# Side-chain swaps in a minibinder against Spiroplasma MraZ

Target, the transcriptional regulator MraZ: MLFGKFEHNLDDKSRLTIPSKLRNKLGELVYVTRSIDGLCLEIRTPENFKEWYNELKAQSALSSTTRTVVRTIFSNTDEIAIDGSGRIKLPTNLLEEVGISKTVQITGAGEWVEIWDKDKHQIYSIDAKSQLVEAAEKLGGVN

Starting binder: SRAERIRELAEETLPALKRYVGATGDPEVYRLYKKLFFLLARGESASVIRSALEEVAEWVRRNQ

Predicted starting complex, target first:
């Protein structure tokens, strides 16, 4: 499982050091996808990407919205090698799309890794928790 | 119906769980996310889904 929070800067060639704790489990080749909500980049092994795709495909039988999401994932996914120094070169267009400038928050999210602009990460972590608080309050109102 | 409201709430809660896991790396929230994800994907009953949502609510109470 991929866990932990790490902070690194991009270098001048848009390369990001992958922490060794995560790299040992990711291997030499990863898929990098822009997240569905457009807030971050997601890094998966080819195996985990296949499993995730199969899970989404099972849901897409239920919704045309999910089918559109699956199509978007493939168009925003790049296959990237982790080099001998443990770095990946992130495509400039993906960095711009999720608003990453220099300082990167790297978060292990169980089966995937997330790459965030550090400042945006702080803002959206607060938002995500408040949405969970709201869901808990709504549950109390369901009889 | 009550069952429809529970499913709607679960569908709203799932992306918030995923976002929180991705933002924080919290392994307990990861477990909650995966559980809810599989229950919805399998089409489980509203009562089973409600039980998973109650686990999320318990986590919220502990972490406020």

The three-helix binder rests against a target helix bearing Leu132, Ala135 and Leu139, and a neighbouring patch around target Phe3 and Ala109. Swaps are in the binder, and residues belong to it unless marked as the target's. All structures and outcomes are computed predictions, untested by experiment.

## Design 1

After p.Gly22Ala, p.Tyr30Ile and p.Leu53Phe, the binder is predicted to lose much affinity relative to the running best, the starting sequence. No reliable pose emerges. Isoleucine lacks the ring that Tyr30 lays against target Met1 and Phe3, and its hydroxyl for bonding to target Glu111. The other swaps add bulk near target Ala109 and Leu139, so any of the three could contribute.

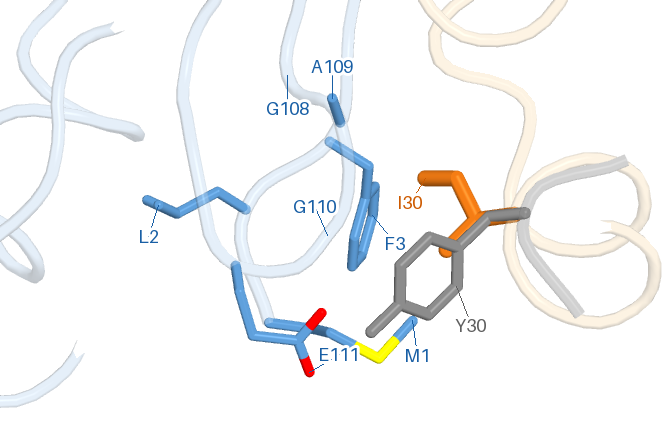
The p.Tyr30Ile swap near target Met1, Phe3 and Glu111, with the old side chain gray, the new one orange and target residues blue. In every panel, a dashed line is a polar contact in that particular model; a bond that most other predictions lack is treated as absent in the text.

## Design 2

The p.Leu17Pro, p.Phe38Val variant loses substantial predicted affinity. Its placement is uncertain. Leu17 rests on target Leu132, whereas Phe38 only grazes the target. Proline probably both shrinks that hydrophobic contact and distorts helix 1.

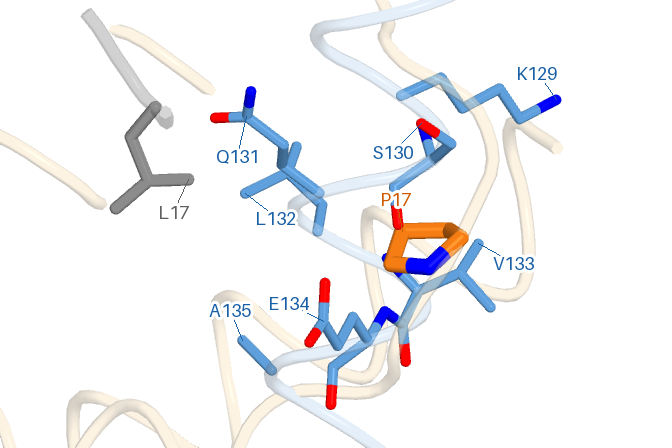
The p.Leu17Pro swap, overlaid on the earlier pose near target Leu132.

## Design 3

For p.Val21Ile with p.Pro27Ala, the computed outcome is negative for binding. Position 21 still meets target Ala109 and position 27 target Phe3, but Arg19 loses its salt bridge to target Asp37. Altered shapes at these nonpolar contacts may shift the binder.

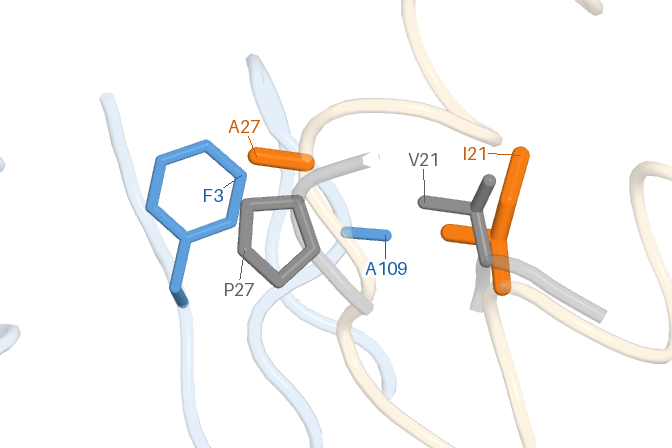
The p.Val21Ile and p.Pro27Ala swaps beside target Ala109 and Phe3.

## Design 4

With p.Gly22Ser and p.Ala57Arg in place, the binder is predicted to outbind the running best, and both swaps carry forward. Gly22 scarcely reaches the target. Ser22 hydrogen-bonds to target Glu114, bonds through its backbone to target Thr107 and His121, and nestles against target Trp116 and Tyr124. A small hydroxyl seems suited to this partly polar recess. In helix 3, the longer Arg57 keeps target Ala136 and adds target Leu139, so either swap may help.

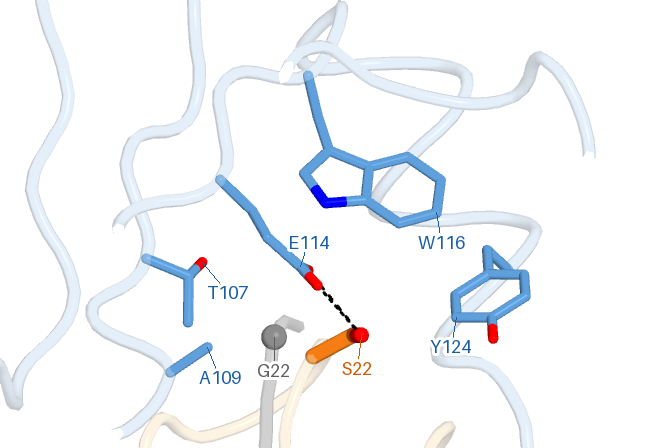
The p.Gly22Ser swap among target Thr107, Glu114, Trp116 and Tyr124.

## Design 5

After p.Tyr20Ile, p.Tyr30Phe and p.Val60Gln, predicted affinity falls far below the running best. No dependable pose is found. Tyr20 and Val60 both cover target Leu132, which a branched isoleucine and a polar glutamine may do less well. Phe30 also lacks the hydroxyl that bonds to target Glu111.

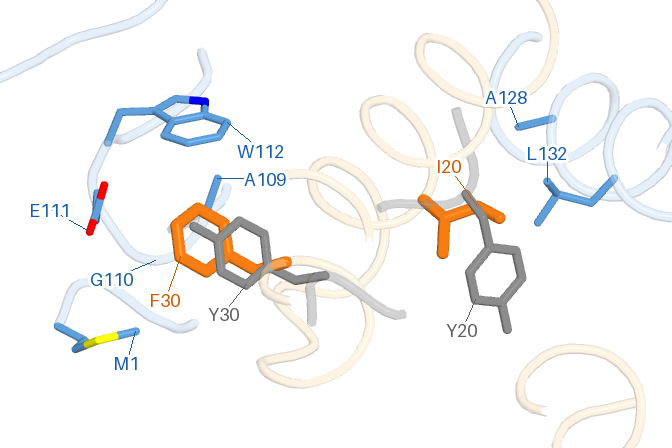
The p.Tyr30Phe and p.Tyr20Ile swaps near target Glu111, Trp112, Ala128 and Leu132.

## Design 6

The p.Glu4Arg, p.Thr13Val variant gains predicted affinity and becomes the running best. Position 4 has no lasting target contact either way. Thr13 only brushes target Leu132 and Ala135, while Val13 sits against target Ala135. Exchanging a hydroxyl for a methyl plausibly suits this nonpolar surface. Gly25 also gains a backbone-to-backbone hydrogen bond with target Gly4.

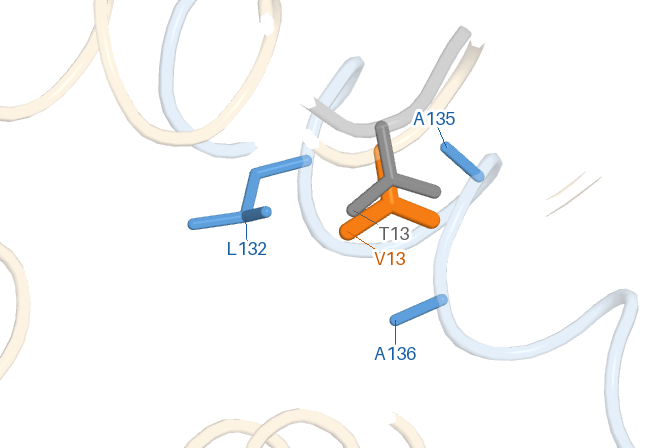
The p.Thr13Val swap facing target Leu132, Ala135 and Ala136.

## Design 7

For p.Tyr30His, p.Trp59Asn and p.Val60Ala, the computed outcome is strongly negative for binding. His30 bonds to the backbone of target Ala109 but gives up tyrosine's contacts with target Met1 and Phe3 and its hydrogen bond to target Glu111. Asn59 no longer reaches target Leu132, although Ala60 does. Losing two large aromatic surfaces may outweigh the new contacts.

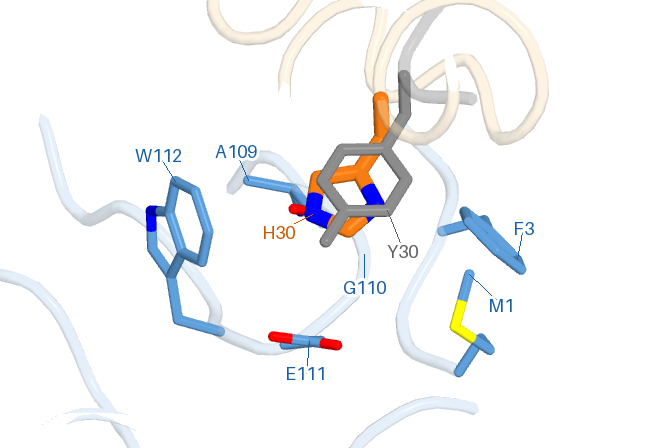
The p.Tyr30His swap near target Met1, Phe3, Ala109 and Glu111.

## Design 8

With p.Ala3Pro, p.Thr24Ser and p.Phe37Tyr, the binder appears in the model to outbind the running best, and all three are kept. Position 3 stays off the target, Ser24 skims target Gly4, Lys5 and Thr107 as threonine does, and Tyr37 makes only faint new contact with target Glu55 and Gln59. These contacts do not explain the gain.

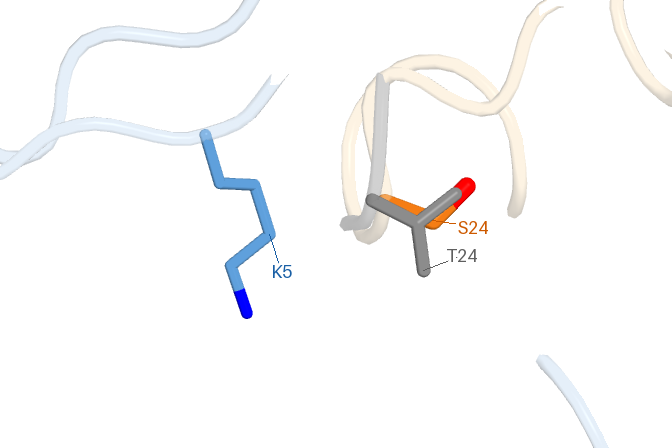
The p.Thr24Ser swap beside target Lys5.

## Design 9

After p.Gly25Leu and p.Asp26Phe, the binder shows a large predicted loss in affinity. Its pose is unresolved. In the running best, this loop bonds through Gly25 to target Gly4, with Asp26 just brushing target Phe3. Glycine allows tight turns and close backbone approach, which two bulky residues may prevent.

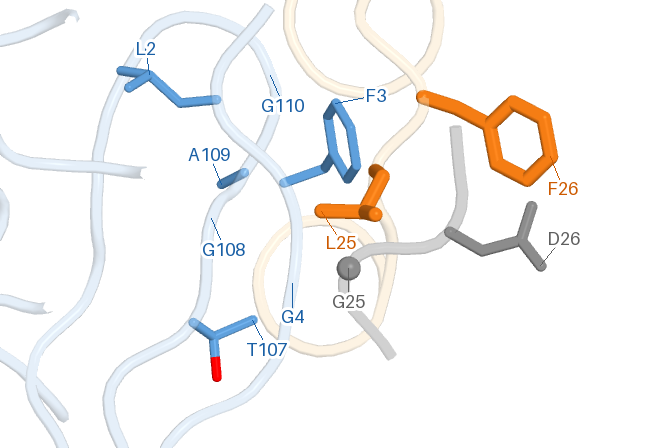
The p.Gly25Leu and p.Asp26Phe swaps near target Phe3 and Gly4.

## Design 10

The p.Ala16Pro, p.Tyr20Thr, p.Pro27Gly, p.Arg50Tyr variant loses much of its predicted affinity. Thr20 keeps target Leu132 but drops target Ala128 and Lys129. Gly27 nearly loses target Phe3, and Tyr50 lacks arginine's bond to the backbone of target Val142. Pro16 adds contact with target Gln131 but may strain helix 1.

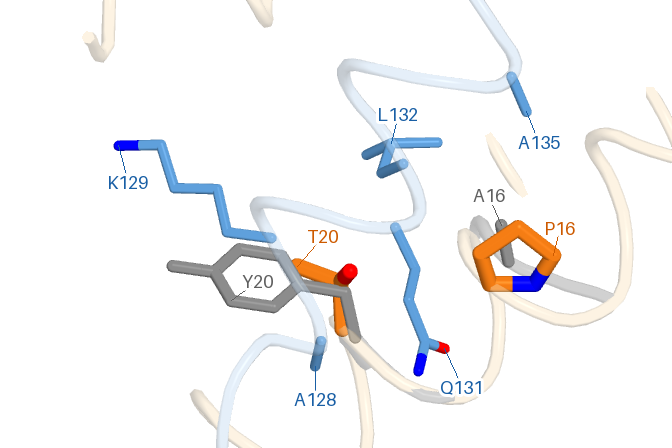
The p.Tyr20Thr and p.Ala16Pro swaps along target Ala128, Lys129, Gln131 and Leu132.

## Design 11

For p.Glu12Pro, p.Arg19Phe and p.Glu54Asn, the computed outcome is sharply negative for binding. No convincing pose remains. Proline cannot form Glu12's salt bridge to target Lys138, nor can a phenyl ring replace Arg19's hydrogen bonds to target Gln131 and the backbone of target Tyr124. Asn54 shortens a side chain lying against target Leu139. Each could contribute.

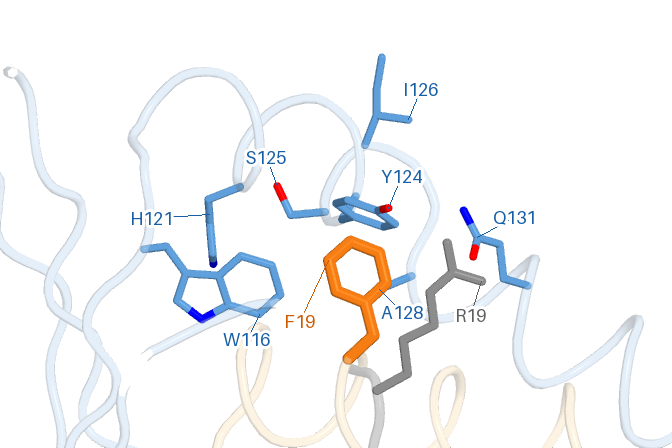
The p.Arg19Phe swap near target Tyr124, Ala128 and Gln131.

## Design 12

With p.Arg5Gln and p.Leu17Val, the binder is expected to underperform the running best. Position 5 stays marginal to target Val142 and Val17 still meets target Leu132, but Ser22 loses its backbone bond to target Thr107. The shorter, less helix-favoring valine may reseat helix 1.

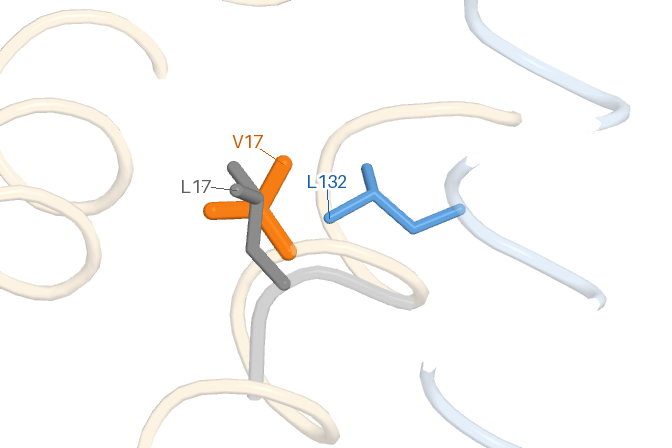
The p.Leu17Val swap against target Leu132.

## Design 13

After p.Arg5Gln, p.Tyr20Leu and p.Tyr30Phe, predicted affinity drops below the running best. Gln5 now rests on target Val142. Leu20, however, loses target Leu132, and Phe30 keeps the ring contacts without the hydrogen bond to target Glu111. Either loss could matter, even though Val56 and Val60 pick up target Leu132.

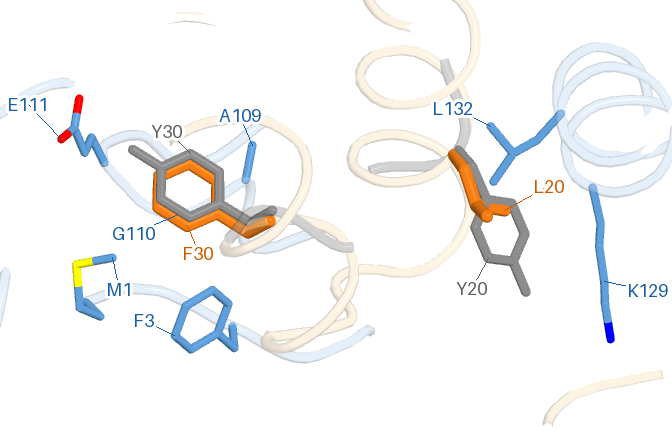
The p.Tyr30Phe and p.Tyr20Leu swaps near target Phe3, Glu111, Lys129 and Leu132.

## Design 14

The p.Lys34Arg, p.Phe38Ala, p.Glu55Asp variant gains predicted affinity and replaces the running best. Arg34 gives up lysine's salt bridge to target Glu111, and positions 38 and 55 remain off the target. Elsewhere, Arg57 gains target Glu137 and Val60 gains target Leu132, while Arg19 and Trp59 shed contacts. Any benefit seems indirect.

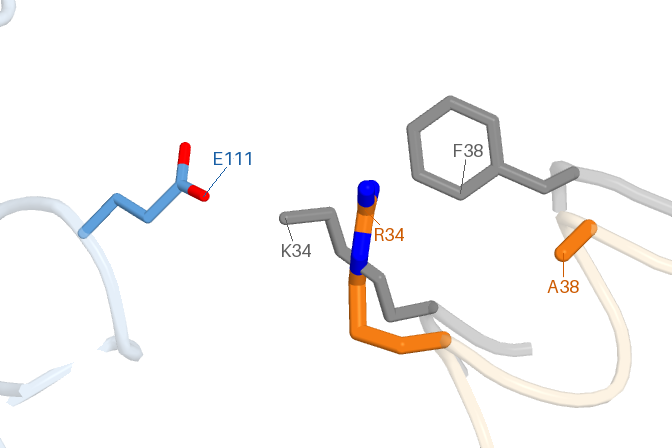
The p.Lys34Arg and p.Phe38Ala swaps, shown with target Glu111.

## Design 15

For p.Val13Thr, p.Ser22Gly and p.Ala38Ser, the computed outcome is negative for binding. Thr13 loosens the contact with target Ala135. Gly22 keeps the backbone bond to target Thr107 but loses the bonds to target Glu114 and His121, while position 38 stays clear of the target. These two reversions support the readings of designs 4 and 6, without isolating either residue.

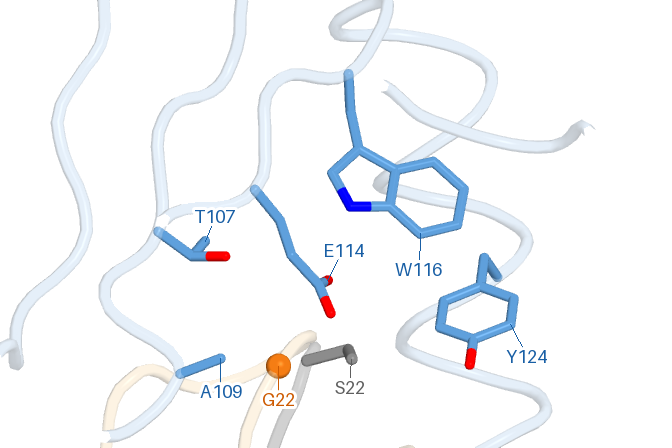
The p.Ser22Gly swap among target Thr107, Glu114 and Tyr124.

## Design 16

With p.Arg2Ala, p.Pro15Ile, p.Tyr20Met and p.Glu58Arg, the binder is predicted to outbind the running best, and all four are kept. Flexible Met20 retains tyrosine's contacts with target Ala128, Lys129 and Leu132. Ile15 only grazes target Gln131, but removing proline may steady helix 1, where Ala16 gains that same residue. Ala2 forfeits a hydrogen bond to the backbone of target Asn143, and position 58 has no lasting target contact.

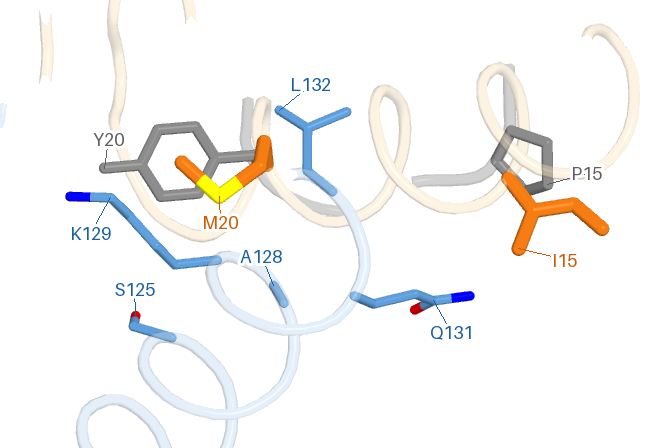
The p.Tyr20Met and p.Pro15Ile swaps along target Ala128, Lys129, Gln131 and Leu132.

## The final design

Design 16 is the overall best, combining the swaps of designs 4, 6, 8, 14 and 16. It is predicted to bind far better than the start, with a confidently modelled interface.

Final binder: SAPRRIRELAEEVLIALKRMVSASGDPEVYRLYRKLYALLARGESASVIRSALEDVRRWVRRNQ

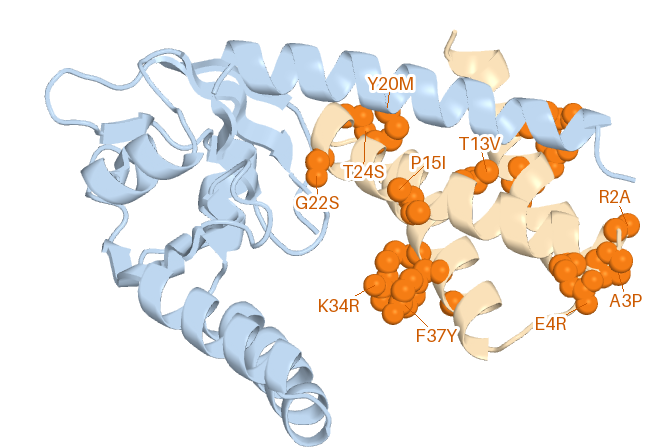
The final complex, with the target pale blue, the binder pale orange and side chains differing from the start as orange spheres.

## What the predictions favor

Because swaps always come in groups, preferences at single positions are inferences. The predictions favor hydrophobic cover along the target helix: Leu17, Met20, Trp59 and Val60 on target Leu132, Val13 on target Ala135, and Leu9, Leu53 and the stem of Arg57 on target Leu139. Position 20 appears to need reach, since tyrosine and methionine span target Ala128, Lys129 and Leu132, whereas threonine and leucine cover only part.

At the neighbouring patch, they favor a small hydroxyl at 22 for target Glu114, glycine at 25 against target Gly4, and Pro27 and Tyr30 over target Phe3. Every design replacing Tyr30 fares worse, although its bond to target Glu111 is absent from the final model. Around the rim, Glu12 and Arg61 pair with target Lys138 and Glu137, while Arg19 and Arg50 donate hydrogen bonds.

The predictions argue against proline at 12, 16 or 17, though it is tolerated at 3 near the start of the helix. They also disfavor bulky residues in the loop at 25 and 26, and smaller or more polar replacements for the side chains covering target Leu132.